# Minibinder variants against phosphatidylglycerophosphatase and protein-tyrosine phosphatase 1

The target was phosphatidylglycerophosphatase and protein-tyrosine phosphatase 1 from Pancrustacea.

Target sequence: MTSRPGDMGWNMGWAFARLTFLPTLAFNVAMRRVSARQWYNRVDDRLILGALPFRGMTKELVEVEGVKGVVSMNEDYELMWLANAKKEWENVGVKFLQLSTTDIFEAPSQEKLQRGVEFIQEMEGSSEGGSVYVHCKAGRTRSATLVACYLMSKYKWSPEKALEHIVAARPHVWLGPRQHQALATFYETVVQS

Starting binder sequence: NKLTPEEKEKEKKEVREIFNEILIYLGKELNLFLKEYYKYKKENKDKLSEGEKKALEKLKKSVIALFKAARKIIISLMNIVLKKIDQ

Backbone model:
């Protein structure tokens, strides 16, 4: 529980976060079943971009997809009841990095984007191999921003080329102005320097 | 359309299980809100004006109404999916 008990302020923001999170998660589950949307998509040989990995998906991700690392852009309350925490991932041999990012109005910070890219690169360099699952709630915005930064770093692609590649693999990805600015900043300061 | 009756029932069971987990979580979060609400009222009983007490009651009623609306939305989404599977 990341919220402080007895603070009247946490009750308002806390309630609205839950009221927006759970119906939109239910919408994503419904769209998976009534449309062509997939819960996750492979972006390259090492990287999978996806939505919240329910605990029931753990065996599939580890045994079928060969996942050895997970990067979550979710906040603690988004993971608490429905997904694995760090210890649960580690118990099945999966390294876990959480880069908590608010779903509304914010892009991941440059520091978080750089840490996420470094984590994926470290996994890529491991002799054991394996894939990295990068996710947020819907796998559309927060996590896609990180995946774009990784692709820019790996292939020396422009932000536009990286995003084009991601959209080809996962068509319902959507980045707003703040995410586009974060990609531009990452490209200028990390990739081009 | 290509699913056997047995495959349809299995998929509907999985859908109900996922949506039920989401609904249970929603209920737990409302209960936690109410626990914190009543704790705050009790701890501040002698410090709250009548206007502040009325505002707190309105807040409680509004949050309960929003959680009920969220539950209806989640149930509606589940029913849409279940109907689609039967088609």
């Amino acid at each position: 529980m990341t919220s402080r008990p007895g603070d009247m302020g946490w009750n308002m923001g806390w309630a609205f976060a839950r009221l927006t999170f759970l119906p939109t998660l239910a919408f994503n589950v419904a769209m998976r079943r009534v449309s062509a949307r997939q819960w996750y998509n492979r972006v390259d040989d090492r990287l999978i971009l996806g939505a919240l990995p329910f605990r029931g998906m753990t065996k599939e991700l580890v045994e079928v997809e060969g996942v050895k690392g997970v990067v979550s852009m979710n906040e603690d309350y988004e993971l608490m009841w429905l997904a694995n925490a760090k210890k649960e991932w580690e118990n099945v041999g999966v390294k876990f990095l959480q880069l908590s990012t608010t779903d509304i109005f914010e892009a991941p910070s440059q520091e978080k984007l750089q840490r996420g890219v470094e984590f994926i690169q470290e996994m890529e360099g491991s002799s054991e191999g394996g894939s990295v699952y990068v996710h947020c709630k819907a796998g559309r915005t927060r996590s896609a921003t990180l995946v774009a930064c990784y692709l820019m770093s790996k292939y020396k692609w422009s932000p536009e080329k990286a995003l084009e590649h991601i959209v080809a693999a996962r068509p319902h990805v959507w980045l707003g102005p703040r995410q586009h600015q974060a990609l531009a900043t990452f490209y200028e300061t990390v990739v081009q320097s | 359309n290509k699913l056997t009756p047995e495959e349809k029932e299995k998929e509907k069971k999985e859908v109900r299980e996922i949506f039920n987990e989401i609904l249970i979580y929603l209920g737990k979060e409302l209960n936690l809100f109410l626990k914190e609400y009543y704790k705050y009222k009790k701890e501040n009983k002698d410090k709250l004006s009548e206007g502040e007490k009325k505002a707190l009651e309105k807040l409680k009623k509004s949050v309960i109404a929003l959680f009920k609306a969220a539950r209806k939305i989640i149930i509606s989404l589940m029913n849409i999916v279940l109907k689609k599977i039967d088609q």

All structures and outcomes below are computed predictions, and none was tested experimentally.

## Helix 1 and the target's Trp10 loop

Y40F removed the hydroxyl from binder Tyr40, which lay against target Met8. The call for Y40F was that predicted binding stayed flat, so the starting design remained the reference. Phe40 rested on target Trp10 instead, as did binder Tyr37, probably an even trade of hydrophobic contacts.

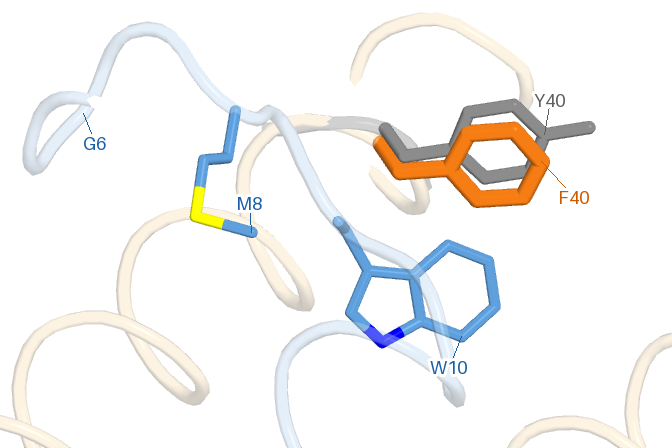
Y40F near target Met8 and Trp10, with the old side chain in gray, the new one in orange and target residues in blue. In every panel, a dashed line is a polar contact in that particular model; the discussion ignores those that don't recur across predictions.

F19W and E36W put two tryptophans into helix 1, where Phe19 had contacted target Ala26 and Val29, and Glu36 had grazed target Trp10 and Asn11. Predicted affinity diminished versus the reference, and neither was kept. The variant could not be placed reliably on the target. Crowding was a possible cause, but neither substitution could be singled out.

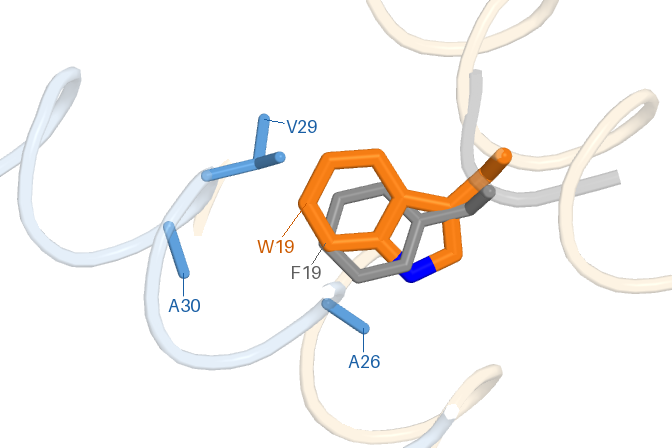
F19W beside target Ala26, Val29 and Ala30.

E36K reversed the charge of binder Glu36, at the fringe of target Trp10 and Asn11. This variant was a keeper, predicted to bind far better, and became the reference. Lys36 lay against Trp10. Lysine's long hydrocarbon stem and positive tip probably suited the electron-rich indole ring better than a carboxylate did.

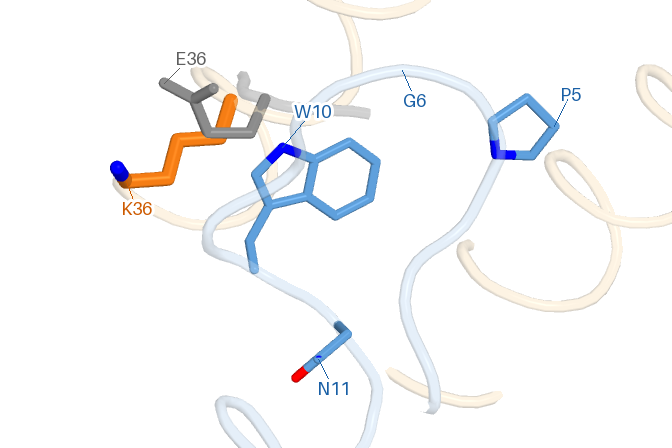
E36K beside target Trp10 and Asn11.

Y37F took the hydroxyl off binder Tyr37, another neighbor of target Trp10. Modelled binding came out level, and Tyr37 stayed. Phe37 only brushed Trp10, which suggested that this contact contributed little.

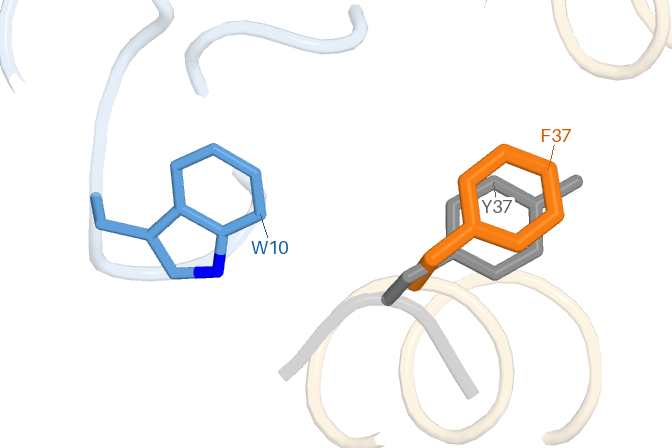
Y37F next to target Trp10.

## Along the target helix from Arg18 to Arg33

E29F replaced binder Glu29, in helix 1, which formed a salt bridge with target Arg18. Computed affinity improved over the reference, and the substitution was carried forward. Phe29 packed against target Arg18 and Leu22, while binder Leu26, Val63 and Leu66 gained contacts with target Leu19, Ala15 and Phe16, respectively. In this background, the broader packing apparently outweighed the lost charge pair.

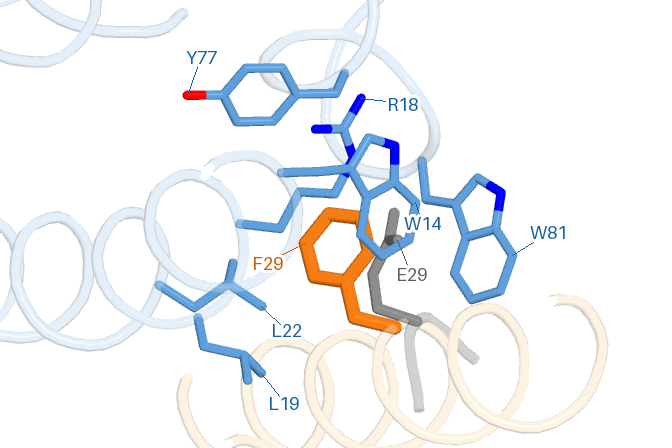
E29F among target Arg18, Leu22, Tyr77 and Trp81.

I74T put a smaller, polar residue into helix 2, where Ile74 covered target Leu22, Pro23 and Ala26. The variant was dropped, as it was predicted to bind worse. Thr74 lost Leu22 and scarcely reached the other two, likely leaving this nonpolar patch poorly covered.

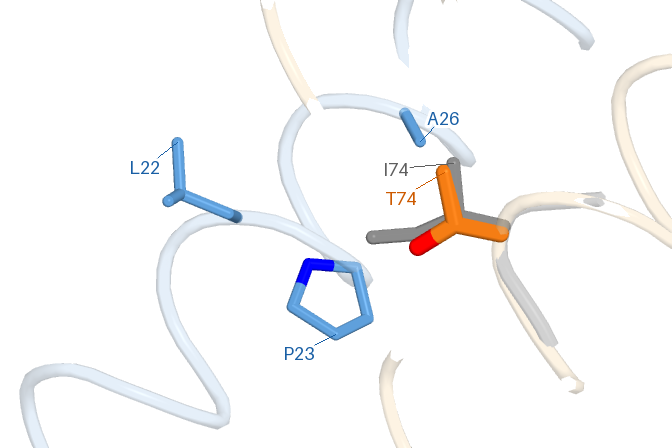
I74T facing target Leu22, Pro23 and Ala26.

V15S changed binder Val15, which leaned on target Arg33 from helix 1. The prediction for V15S was flat binding, and the reference stood. Ser15 made little contact with Arg33, but binder Phe19 picked up target Ala30, perhaps offsetting the loss.

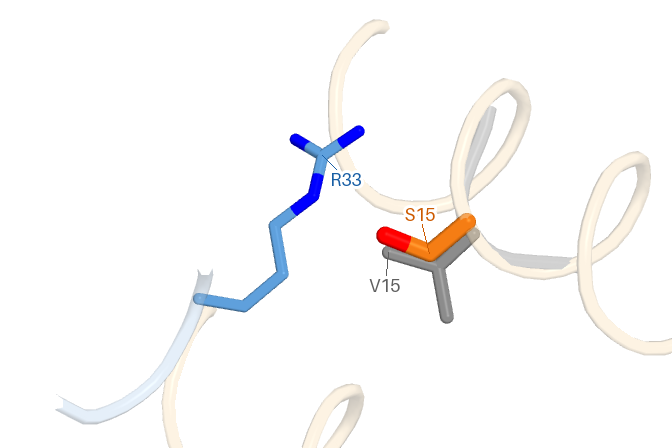
V15S next to target Arg33.

## Helix 1 across target Leu22, Trp81 and Trp10

Y25L replaced binder Tyr25, which touched target Leu22, Trp81 and Leu82 and hydrogen-bonded to the backbone of target Tyr77. Predicted affinity was retained, and the reference did not change. Leu25 kept the hydrophobic partners without the hydrogen bond, so that bond seemed dispensable.

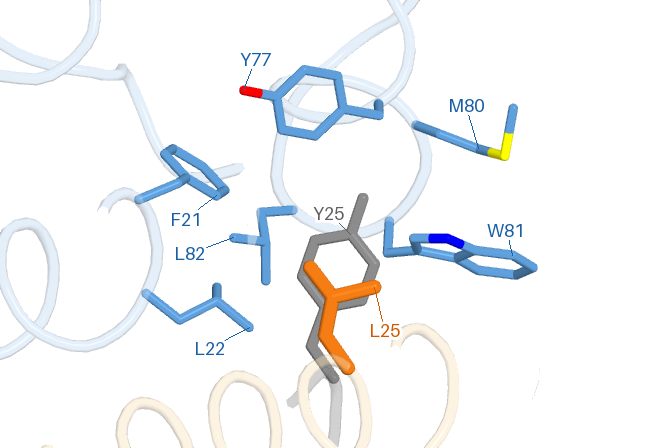
Y25L among target Leu22, Tyr77, Trp81 and Leu82.

I22W enlarged binder Ile22, which sat against target Leu22 and Ala26. This variant was one to drop, with far worse binding predicted. No dependable bound arrangement emerged, so there were no new contacts to interpret. An indole was probably too large for this central position.

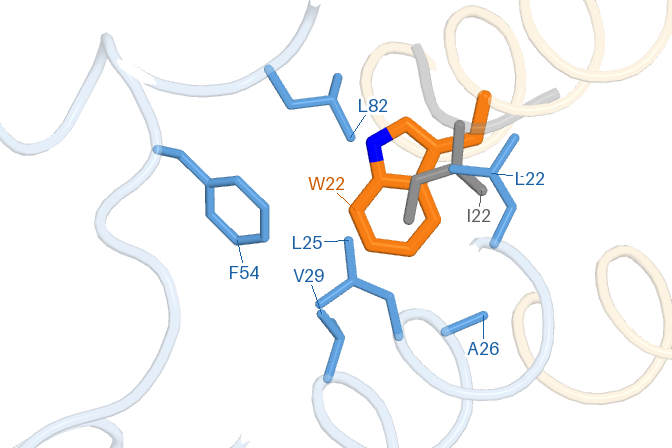
I22W with target Leu22, Leu25, Ala26 and Phe54.

K36V shortened binder Lys36, which by then lay against both target Trp10 and Trp14. Predicted binding was down, and Lys36 stayed. Val36 reached only Trp10, and new contacts from binder Glu21 and Ile24 to target Trp81 did not make up the difference. Lysine's reach, its charge or both appeared to matter.

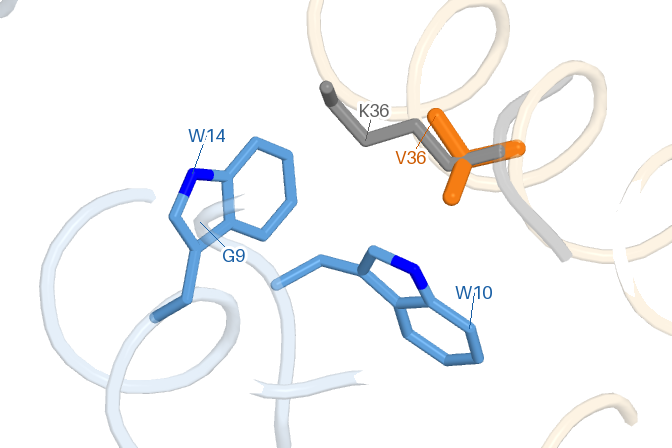
K36V beside target Trp10 and Trp14.

## The Arg33 edge and the central hydrophobic patch

E11D and L26F were made together in helix 1, where Glu11 formed a salt bridge with target Arg33 and Leu26 contacted target Leu19 and Leu22. Computed affinity diminished sharply versus the reference, and both were discarded. Asp11 lost the salt bridge. Phe26 added target Pro23, but binder Leu66 and Ala70 lost target Phe16 and Pro23, respectively. The shorter acid, a ring displacing helix 2, or both could have been responsible.

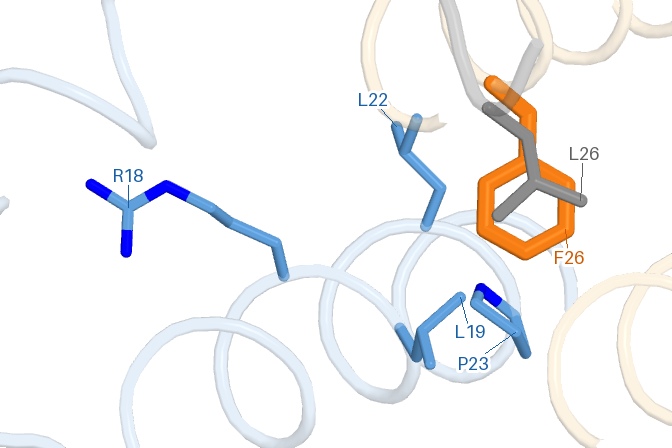
L26F facing target Leu19, Leu22 and Pro23.

V15Y enlarged binder Val15, beside target Arg33, while Y25A trimmed binder Tyr25, which met target Leu22, Trp81, Leu82 and the Tyr77 backbone. The variant was a keeper, expected to bind better, and became the reference. Tyr15 spanned target Val29 and Arg33, and Ala25 kept the hydrophobic partners of Tyr25. Binder Phe19, Ile22 and Phe29 gained target Ala30, Phe54 and Tyr77, respectively, although binder Leu26, Leu66 and Ala70 lost contacts. Helix 1 may have settled into a better fit, but this pair alone could not show which substitution helped.

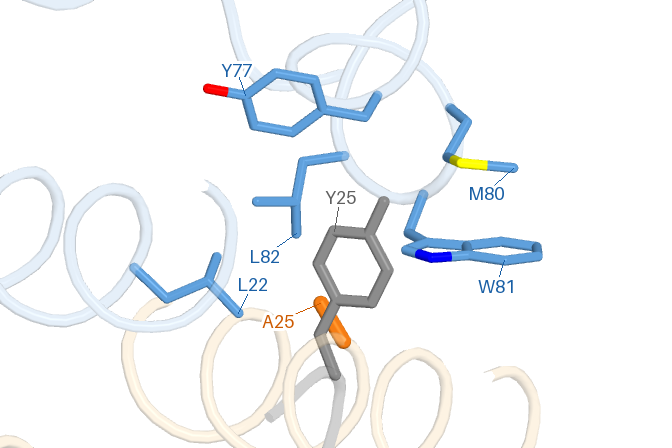
Y25A among target Leu22, Tyr77, Trp81 and Leu82.

F29Y added a hydroxyl to binder Phe29, then surrounded by target Arg18, Leu22, Tyr77, Met80 and Trp81. The call was no change in predicted binding, and Phe29 stayed. Tyr29 hydrogen-bonded to the Tyr77 backbone but lost Met80. The bond may only have repaid the cost of burying a polar group.

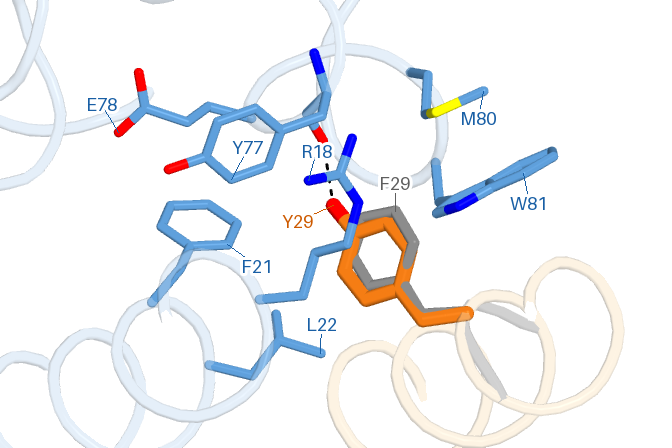
F29Y among target Arg18, Tyr77, Met80 and Trp81.

I85R placed a positive charge near the end of helix 2, where Ile85 rested on target Arg33. Modelled affinity fell below that of the reference, so Ile85 was kept. Arg85 hardly met Arg33, and binder Glu11 also stopped packing against it. Repulsion between the arginines was a plausible cause.

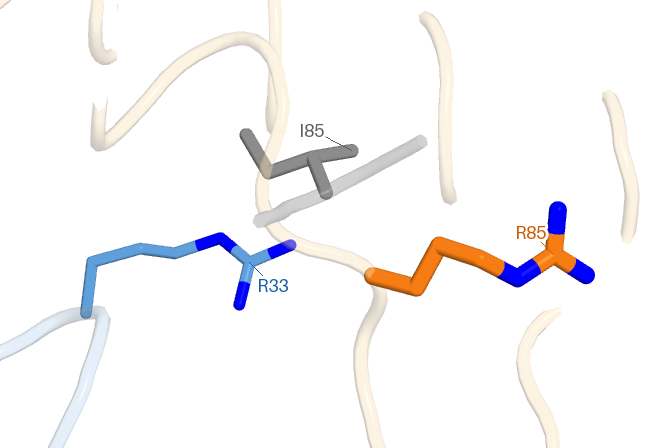
I85R next to target Arg33.

## Both helices around target Leu19 and Trp81

F29E returned binder Phe29, which touched target Arg18, Leu22, Tyr77, Met80 and Trp81, to glutamate, while F67A cut back Phe67 of helix 2, on target Leu19. The variant was predicted to bind better and was kept as the reference. Glu29 restored the Arg18 salt bridge and hydrogen-bonded to Trp81. Ala67 still touched Leu19, binder Leu66 regained target Phe16, and binder Ala70 and Ile73 met target Pro23. Removing the ring at 67 may have let helix 2 sit closer. That reading fitted the earlier advantage of Phe29 over Glu29, but the background had changed and F67A was never tried alone.

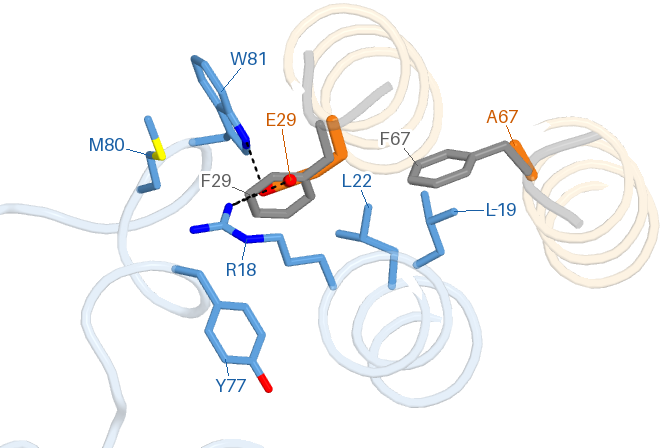
F29E and F67A with target Arg18, Leu19, Leu22 and Trp81.

A25Y restored tyrosine in place of binder Ala25, which contacted target Leu22, Trp81 and Leu82. Predicted binding went down, and Ala25 stayed. Tyr25 hydrogen-bonded to the Trp81 backbone but left Leu22. Despite some gains elsewhere, binder Ile18 and Ile22 lost target Phe54, and Ile22 also lost target Leu25. A bulky residue here probably held helix 1 away from the target, which could also explain why leucine had only matched tyrosine.

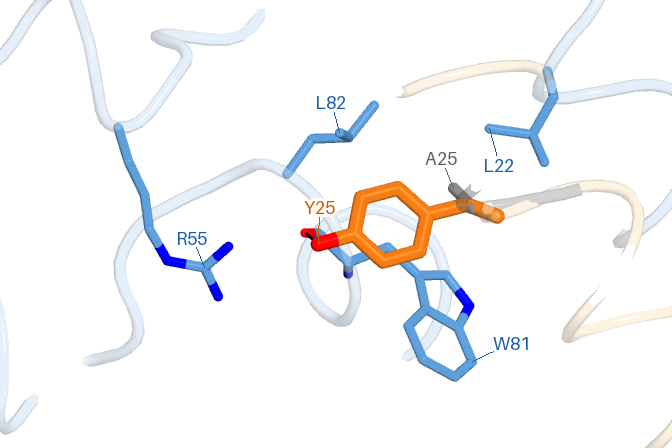
A25Y beside target Leu22, Trp81 and Leu82.

K28R changed Lys28 of helix 1, on target Trp81, and A70L enlarged Ala70 of helix 2, on target Pro23. Expected affinity held at about the reference level, and neither was adopted. Arg28 stayed on Trp81, and Leu70 added target Leu19 and Thr20. Binder Leu26 also gained Leu19, while binder Ile73 lost Pro23, so the packing seemed to have shifted without net benefit.

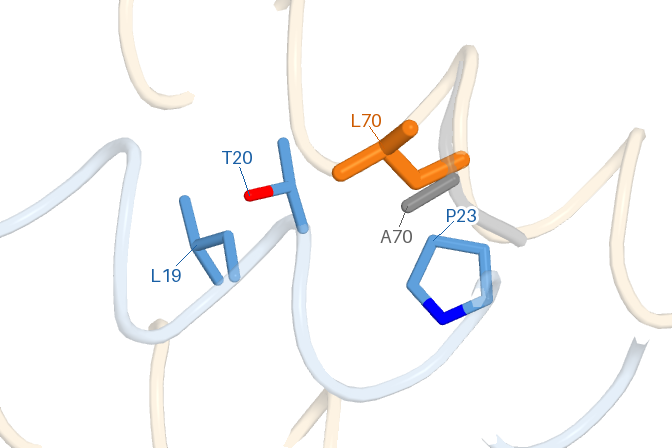
A70L facing target Leu19, Thr20 and Pro23.

## The whole interface

The best design carried V15Y, Y25A, E36K and F67A, with position 29 back at its original glutamate. It was predicted to bind far better than the start, and its interface was modelled with confidence.

Final binder sequence: NKLTPEEKEKEKKEYREIFNEILIALGKELNLFLKKYYKYKKENKDKLSEGEKKALEKLKKSVIALAKAARKIIISLMNIVLKKIDQ

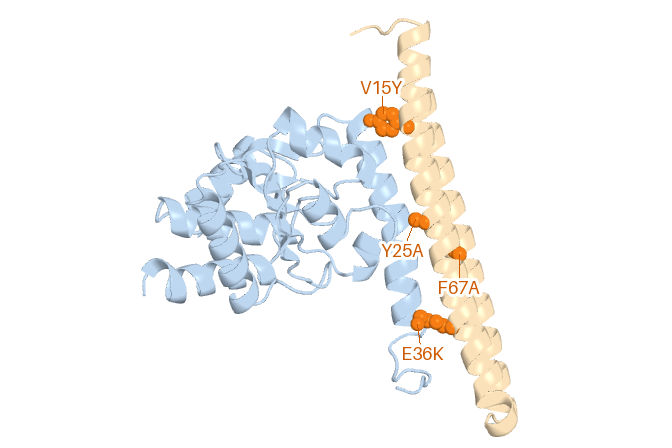
The final complex, with the target in pale blue, the binder in pale orange and side chains that differ from the start as orange spheres.

The predictions favored a closely fitted hydrophobic face along the target helix, supplied by binder Phe19, Ile22, Leu26, Leu66, Ile74 and Leu77. At one end, they preferred a long, positive lysine at binder position 36 against target Trp10 and Trp14. At the other, binder Glu11, Tyr15 and Ile85 surrounded target Arg33. Between them, alanine was preferred to tyrosine at binder position 25, while Ala67 and Tyr15 were favored only as members of pairs. Binder position 29 could meet target Arg18 with either an acid or an aromatic ring.

The predictions argued against tryptophan at binder position 22, a small polar residue at 74, glutamate or valine at 36, and arginine at 85. Larger rings at 19, 26 and 36 and a shorter acid at 11 were also suspect, though each was tried only in a pair. Overall, side chains that let both helices lie close to the target appeared to matter more than extra bulk or an added hydrogen bond.